The target was large ribosomal subunit protein uL6, taken as this sequence: MAYKASSIIRGMIEGVTNGFIKELNIVGVGYKAAVAGKNLNLALGFSHPVNLPIPTGITVETPKPTIIIIKGIDKEQVGQFAALIRSYKMPEPYLGKGILYKDEKIIRKAGKAAGK

The starting binder was an antibody Fv: VH: QVQLQQSGPELVRPGASVKMSCKASGYTSTDYLIHWVKQRPGQALEWIGMILFGESTPTLNQKFRGKATLNVDKSSNTAYMQLSSLTSEDSAVYYCARFGVGLRYWGQGTTLTVSS VL: DIQMTQSPASLSASVGETVTITCRASENVYNLLTWYQQKQGKSPQLLVYNADDLAEGVPSRFSGSGSGTQFSLKINSLQPEDFGGYFCQHFYFNSNTFGGGTKLEVK

Backbone model:
């Protein structure tokens, strides 16, 4: 049980030791991610896989080929790196494919799929 | 489809400040990267910085620290850039752009003229 | 910061000719290189991403190539609408640099 001073210190320790986490899900046939050494490799249907060097202070895990977990002690750095990864295959309303934040939903417009 | 509408041209005197806007429409996600880019007449593009819209966390090019300030208003889906202590070197077209696999969506540009 | 050296700065060519524009990075950028076209008075438009992938709607006469530190944009059989500005860009996390640009003019 934490006392008041301990509560403040615990908050600071949790920021340092637990860090900040972003989770991304990949949707699409053949789309996948893998960590290889200090790089995150993304197979997203491009001519070649995208090789993203993992920045200092960031840890990336791929527990499944369709799940990317980004961790770090700097909230801004974690958020920005997650957004960079997602930007390589932004979810689009009519395709239903892409890289999504956990719990992000795609609204499909099936009746207007032929529209541009 | 994503569209970025920038505020109109500005004519200001040296030493003043100016605030310009970049309103996004056509896409409901608020967690994306907006970039700001400077282009003087006949010159190359120069990166000013970026801001992660959903978390309101900016990163600036070191050259523009103290010159540019980036902000967002989530309720209006609008990004802002303020330029301070204006000189003739700040006369340029300023673009906002949304990052994807590169800068995929661009605003039309805001022309800033700094004249005595 | 990574420096992007683009050449040539200016290029004159006729309709029907084939041209090549190059971009060199000061350090390895893998395939994280984009090309943009910019018509006079207009905002840039994405042409090529990941060094060699064409953006939606870009004609197949455009092609990108290269990896690491050396990259090229090739335009086969120039059309009248191809004249204008061309820029390369590298972005990786908090490192973002444009090349100096190439102005492609009709001869």
């Amino acid at each position: 049980m934490a006392y008041k001073a301990s509560s403040i210190i615990r908050g600071m320790i949790e920021g340092v030791t637990n860090g900040f986490i972003k989770e991304l899900n990949i949707v699409g046939v053949g789309y996948k991610a893998a960590v290889a050494g200090k790089n995150l490799n993304l197979a997203l249907g491009f001519s070649h896989p995208v090789n993203l060097p993992i920045p200092t202070g960031i840890t990336v895990e791929t527990p499944k080929p369709t799940i990317i977990i980004i961790k770090g002690i700097d909230k801004e750095q974690v958020g920005q790196f997650a957004a960079l990864i997602r930007s390589y295959k932004m979810p689009e309303p009519y395709l239903g494919k892409g890289i999504l934040y956990k719990d992000e939903k795609i609204i499909r417009k099936a009746g207007k799929a032929a529209g541009k | 489809q994503v569209q970025l509408q920038q505020s109109g041209p500005e004519l200001v005197r040296p030493g003043a400040s100016v605030k310009m806007s970049c309103k996004a429409s056509g896409y409901t996600s608020t967690d994306y990267l907006i970039h700001w880019v400077k282009q003087r007449p006949g010159q190359a593009l120069e990166w000013i910085g970026m801001i992660l819209f959903g978390e309101s966390t900016p990163t600036l090019n070191q050259k523009f620290r103290g010159k540019a300030t980036l902000n967002v208003d989530k309720s209006s889906n609008t990004a802002y850039m303020q330029l301070s202590s204006l000189t003739s070197e700040d006369s340029a077209v300023y673009y906002c752009a949304r990052f994807g696999v590169g800068l995929r969506y661009w605003g039309q540009g805001t022309t800033l003229t700094v004249s005595s | 910061d990574i420096q992007m050296t683009q050449s040539p700065a200016s290029l004159s060519a006729s309709v029907g000719e084939t041209v090549t524009i190059t971009c060199r990075a000061s350090e390895n950028v893998y395939n994280l290189l984009t090309w943009y076209q910019q018509k006079q008075g207009k905002s840039p438009q994405l042409l090529v991403y990941n060094a060699d992938d064409l953006a939606e709607g870009v004609p197949s006469r455009f092609s990108g190539s290269g990896s690491g530190t050396q990259f090229s944009l090739k335009i086969n059989s120039l059309q009248p609408e191809d004249f204008g500005g061309y820029f390369c860009q590298h972005f990786y996390f908090n490192s973002n640099t444009f090349g100096g640009g190439t102005k492609l003019e009709v001869k």

The site comprised a target helix from Glu76 to Tyr88, a loop and strand from Phe46 to Pro55, and outlying residues such as Lys22 and Tyr101. Numbering is sequential along each chain, not by an antibody scheme, and residues without a heavy-chain or light-chain label belong to the target. However plausible, all structures and binding effects described here were computed rather than measured. Each mutant was made from, and compared with, the best design so far, called the template.

The first mutant had arginine in place of heavy-chain Tyr27, which rested on Pro93, and isoleucine in place of light-chain Leu32, which touched Leu52. This form was predicted to grip the target far less tightly. No reliable complex emerged, so neither swap could be singled out.

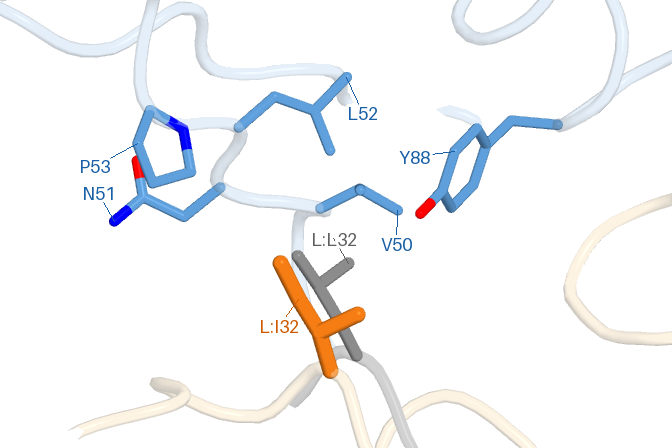
Isoleucine (orange) in place of light-chain Leu32 (gray), with target residues Val50 to Pro53 and Tyr88 in blue. Each close-up shows one of several predicted models, with close polar atoms joined by dashes; some don't hold up in repeat predictions, and the text doesn't count them.

Next came isoleucine in place of light-chain Asn50, which grazed Phe46, Val50 and Tyr88, and phenylalanine in place of light-chain Tyr92, which contacted Pro53, Pro55 and Phe81 and hydrogen-bonded to the Pro53 backbone. As modelled, this mutant engaged the target more strongly than the template did. The isoleucine settled against Phe46, while the phenylalanine gave up the hydrogen bond and added Leu52 and Leu84. Nonpolar side chains probably suited these hydrophobic patches, and both swaps were carried forward.

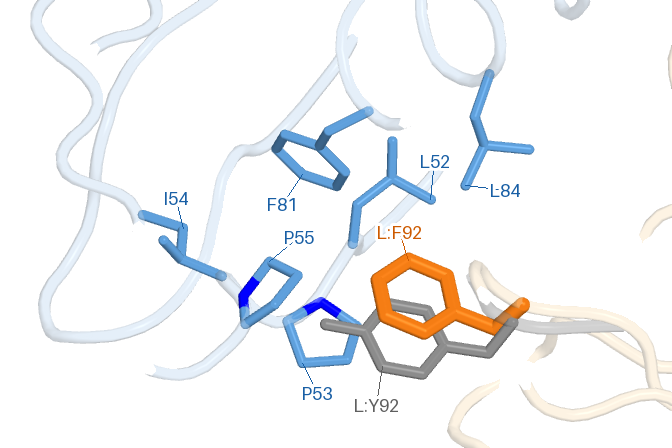
Phenylalanine in place of light-chain Tyr92, with target Leu52 to Pro55, Phe81 and Leu84.

Serine in place of heavy-chain Thr57, which lay against Glu76, was paired with arginine in place of heavy-chain Val101, which touched Phe46 and Tyr88. The model suggested that the pair enhanced recognition of the target, and both entered the template. Those contacts persisted, with added hydrogen bonds from the serine to Gln80 and from the arginine to the Tyr88 backbone. Together these may have outweighed the arginine's proximity to positively charged Lys89.

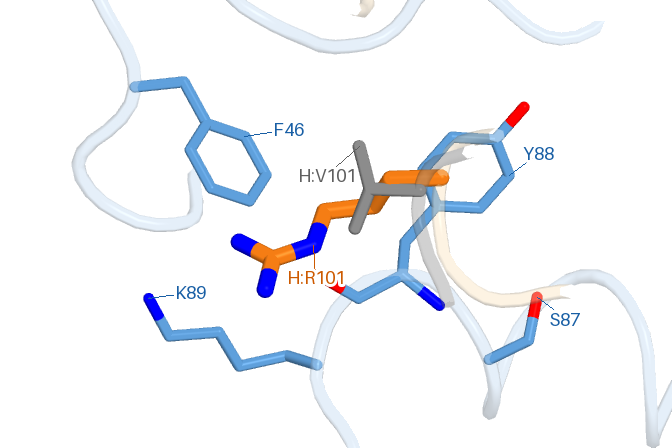
Arginine in place of heavy-chain Val101, with target Phe46, Ser87, Tyr88 and Lys89.

Another mutant had asparagine in place of light-chain Ile50, by then in contact with Phe46, Val50 and Tyr88, and tyrosine in place of light-chain Phe93, which sat among Pro55, Gln77, Gln80 and Phe81. Its computed bond with the target was far weaker than the template's. The asparagine only skimmed its neighbours and the tyrosine lost Phe81, suggesting poorer hydrophobic packing at one or both sites.

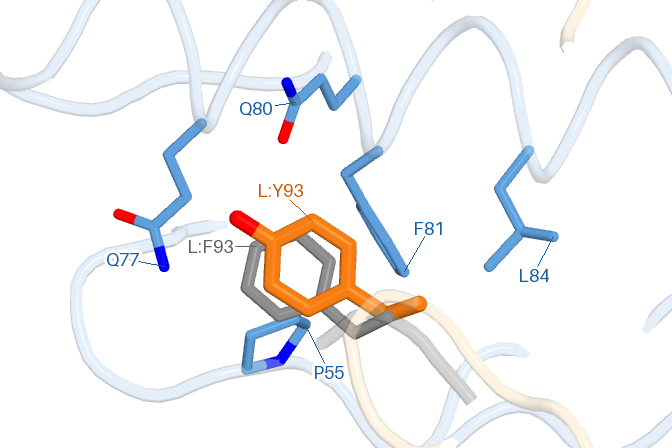
Tyrosine in place of light-chain Phe93, with target Pro55, Gln77, Gln80, Phe81 and Leu84.

Tyrosine in place of light-chain Phe93 was then tried alone, amid the same neighbours. Predicted binding strength seemed about level with the template's, which was retained. The tyrosine held Gln77 and Gln80 but not Pro55 or Phe81. Since this cost little, the preceding loss probably stemmed from removing light-chain Ile50.

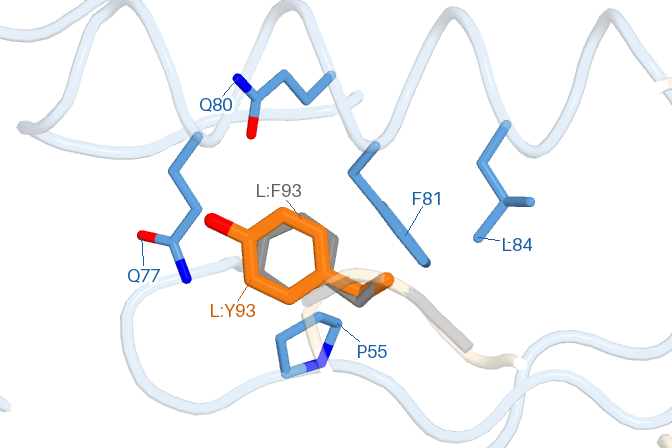
Tyrosine in place of light-chain Phe93, beside target Pro55, Gln77, Gln80, Phe81 and Leu84.

Lysine was put in place of heavy-chain Arg104, which had no persistent contact with the target. This binder was expected to roughly match the template and was not adopted. The lysine likewise found no partner, consistent with a charge-preserving swap outside the interface.

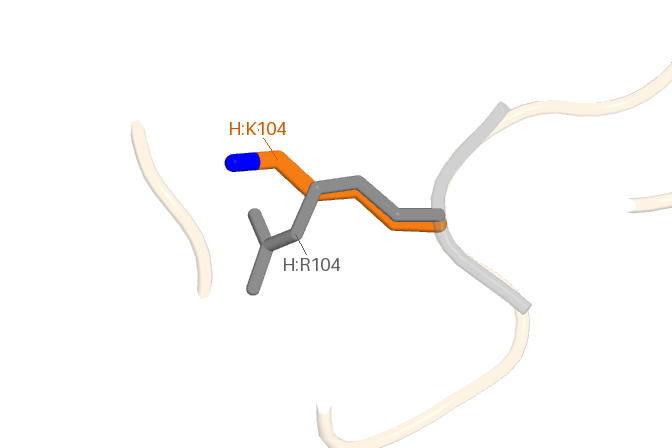
Lysine in place of heavy-chain Arg104, with no target residue near enough to draw.

The next swap put arginine in place of heavy-chain Phe99, whose ring lay against Leu84, Ser87 and Tyr88. This form was predicted to grip the target less tightly. The arginine still touched Leu84 and Ser87 and hydrogen-bonded to Ser87 and Tyr88, but heavy-chain Asp31 lost its bond to Tyr101, and heavy-chain Leu33 lost Leu84. The new polar bonds apparently could not repay the lost aromatic packing and the disturbance nearby.

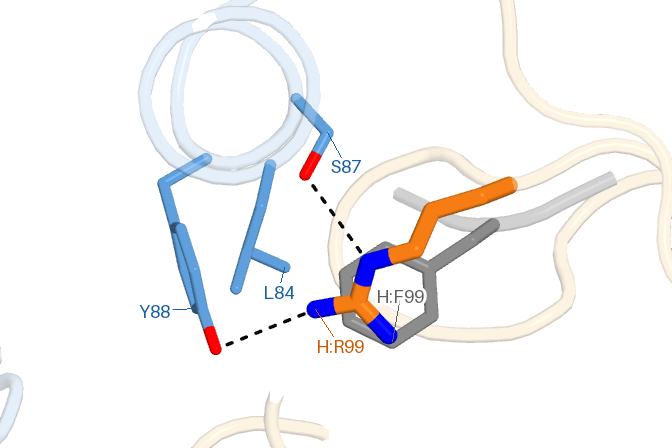
Arginine in place of heavy-chain Phe99, with target Leu84, Ser87 and Tyr88.

Arginine was also tried in place of light-chain Phe93, the ring among Pro55, Gln77, Gln80 and Phe81. In the calculation, this mutant engaged the target far less strongly than the template did. It could not be placed with confidence, although a charge would plausibly be costly to bury in that partly hydrophobic niche.

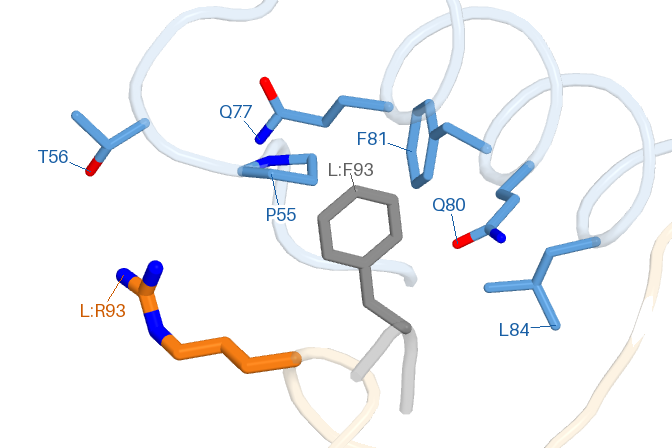
Arginine in place of light-chain Phe93, with target Pro55, Thr56, Gln77, Gln80, Phe81 and Leu84.

Tyrosine in place of heavy-chain Glu55, the salt-bridge partner of Lys22, was combined with threonine in place of light-chain Tyr30, which covered Asn39, Asn51 and Pro53. The model suggested that these swaps hindered recognition. The new tyrosine met Glu76, as did a new hydrogen bond from heavy-chain Ser57, while the threonine lost Asn39 but bonded to the Asn51 backbone. Gone were the salt bridge, heavy-chain hydrogen bonds from Ser29 to target Arg86 and from Asp31 to target Tyr101, and the contact of heavy-chain Leu52 with Gln80. These losses probably outweighed the gains, though neither swap was isolated.

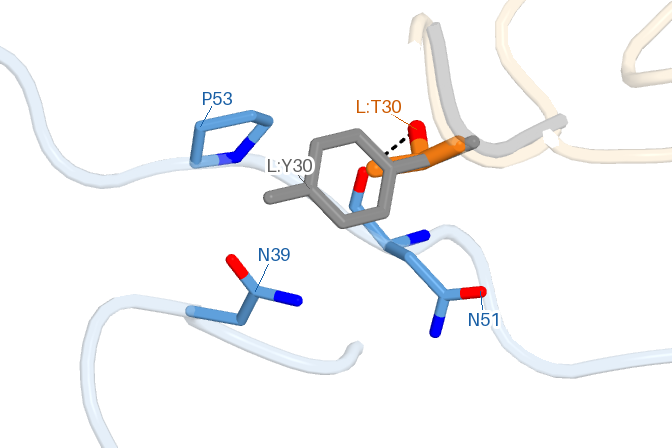
Threonine in place of light-chain Tyr30, with target Asn39, Asn51 and Pro53.

A further mutant carried glutamine in place of heavy-chain Thr28, which scarcely reached Ile107, and tyrosine in place of light-chain Leu32, which touched Leu52. Its predicted bond with the target was far weaker than the template's. No dependable structure was obtained, so crowding by the larger ring remained only a conjecture.

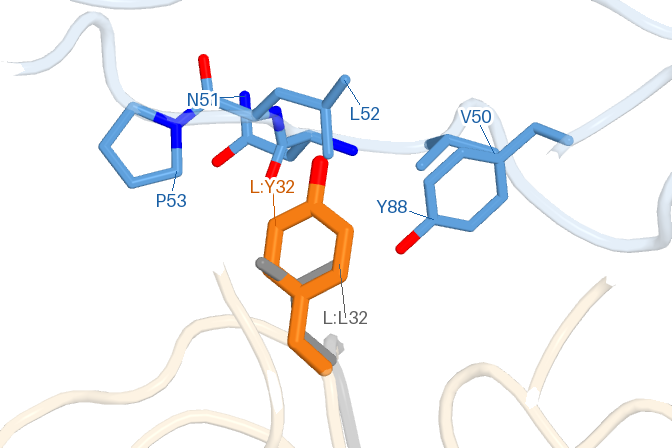
Tyrosine in place of light-chain Leu32, overlaid on the template's pose, with target Val50 to Pro53 and Tyr88.

Isoleucine in place of heavy-chain Tyr27, which rested on Pro93, accompanied asparagine in place of light-chain Tyr30, which covered Asn39, Asn51 and Pro53. Computed binding strength seemed about level with the template's, and neither swap was kept. The isoleucine made no lasting contact, while the asparagine touched Asn51 and bonded to its backbone. Neither ring therefore appeared essential, which cast suspicion on their earlier companion swaps at light-chain Leu32 and heavy-chain Glu55, although the replacements differed.

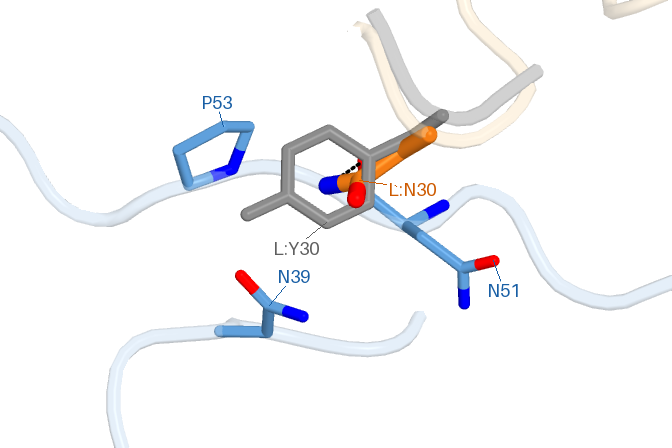
Asparagine in place of light-chain Tyr30, with target Asn39, Asn51 and Pro53.

Tyrosine was next put in place of both heavy-chain Asp31, which hydrogen-bonded to Tyr101 and through its backbone to Arg86, and light-chain Phe93, which touched Pro55, Gln77, Gln80 and Phe81. This binder was predicted to underperform the template. The heavy-chain tyrosine kept the backbone bond and still touched Tyr101 but no longer bonded to it, and the light-chain tyrosine again lost Pro55 and Phe81. Because the latter swap had been neutral alone, the aspartate's missing bond was the likelier cause.

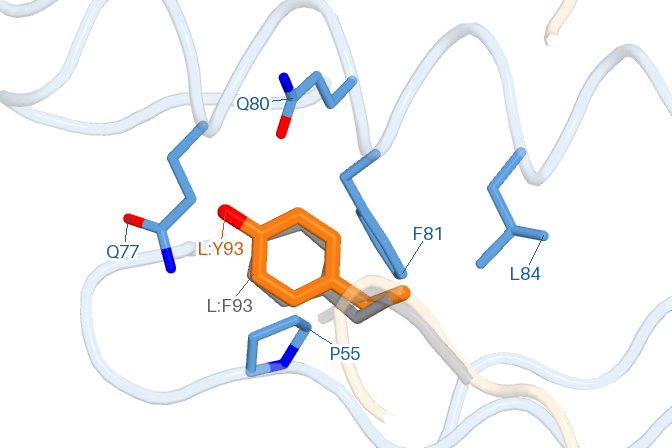
Tyrosine in place of light-chain Phe93, near target Pro55, Gln77, Gln80, Phe81 and Leu84.

Alanine in place of heavy-chain Arg98, which brushed Met90, came with isoleucine in place of heavy-chain Phe99, which contacted Leu84, Ser87 and Tyr88. This form was expected to grip the target less tightly. The alanine had no steady partner, the isoleucine reached only Ser87, and heavy-chain Arg101 no longer lay against Tyr88. A smaller, branched side chain probably could not span the ring's footprint, though the alanine may have contributed.

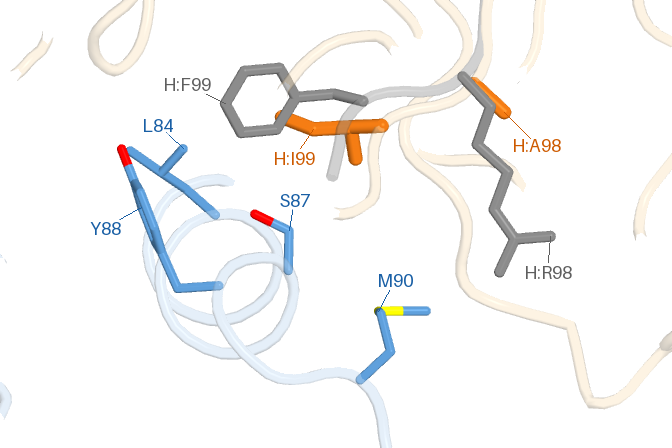
Isoleucine in place of heavy-chain Phe99 and alanine in place of heavy-chain Arg98, with target Leu84, Ser87, Tyr88 and Met90.

Asparagine was put in place of light-chain Phe91, which leaned on Leu84. As modelled, this mutant engaged the target more strongly than the template did, and it became the new template. The asparagine only grazed Tyr88, while light-chain Phe93 gained Leu84 and light-chain Phe92 lost Pro55. Removing a bulky ring may have let the loop resettle, but the contacts did not clearly explain the gain.

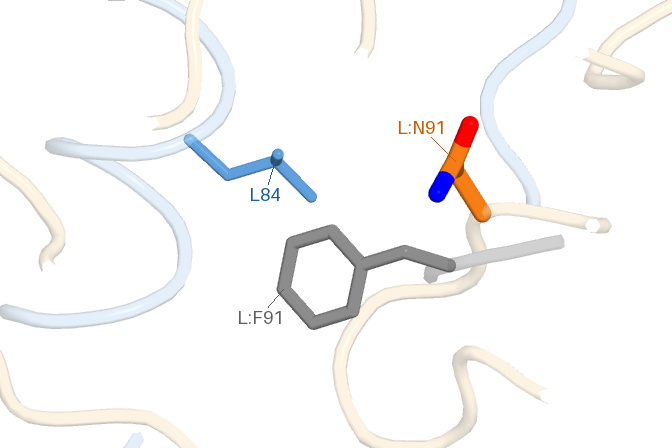
Asparagine in place of light-chain Phe91, with target Leu84.

Phenylalanine in place of light-chain Leu32, then touching Asn51, Leu52 and Pro53, was paired with leucine in place of light-chain Ile50, which contacted Phe46, Val50 and Tyr88. The model suggested that the pair greatly hindered recognition. The phenylalanine lost Asn51 and the leucine kept only Tyr88. Although light-chain Phe92 gained Leu52 and Leu84, light-chain Tyr30 lost Asn39 and Asn51, and heavy-chain Leu33 lost Leu84. Both swaps preserved hydrophobicity, so shape probably mattered at one or both positions.

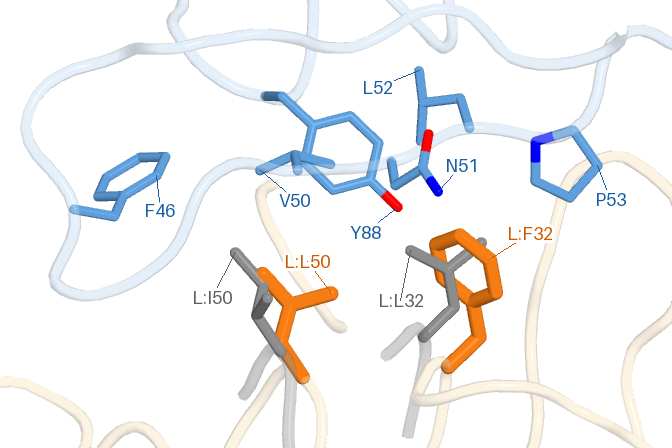
Phenylalanine in place of light-chain Leu32 and leucine in place of light-chain Ile50, with target Phe46, Val50 to Pro53 and Tyr88.

The best design, predicted to bind far better than the start, combined heavy-chain Ser57 and Arg101 with light-chain Ile50, Asn91 and Phe92: VH: QVQLQQSGPELVRPGASVKMSCKASGYTSTDYLIHWVKQRPGQALEWIGMILFGESSPTLNQKFRGKATLNVDKSSNTAYMQLSSLTSEDSAVYYCARFGRGLRYWGQGTTLTVSS VL: DIQMTQSPASLSASVGETVTITCRASENVYNLLTWYQQKQGKSPQLLVYIADDLAEGVPSRFSGSGSGTQFSLKINSLQPEDFGGYFCQHNFFNSNTFGGGTKLEVK

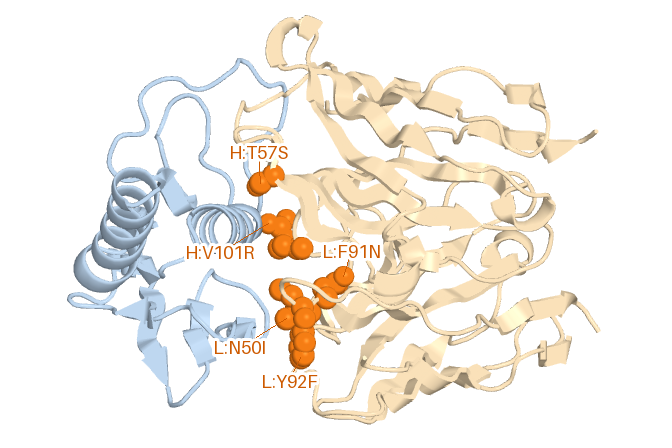
The whole final complex, with the target pale blue, the binder pale orange and side chains that differ from the start as orange spheres.

Overall, the predictions favored closely fitted nonpolar side chains at the centre of the site: light-chain Ile50 against Phe46, Val50 and Tyr88, heavy-chain Phe99 against Leu84 and Tyr88, and an uncharged aromatic ring at light-chain position 93 beside Gln77 and Gln80. Light-chain Leu32 seemed worth preserving against Leu52, although it was never changed alone. Light-chain position 91 did better with asparagine than with phenylalanine, and light-chain Phe92 was favored as part of a pair.

Around this core, the favored design placed polar partners: heavy-chain Asp31 for Tyr101, heavy-chain Glu55 for Lys22, and the jointly introduced heavy-chain Ser57 and Arg101 for Gln80 and the Tyr88 backbone. The predictions argued against arginine at heavy-chain position 99 or light-chain position 93 and, less directly, against reshaping light-chain positions 32 and 50 or trading those acidic residues for tyrosine.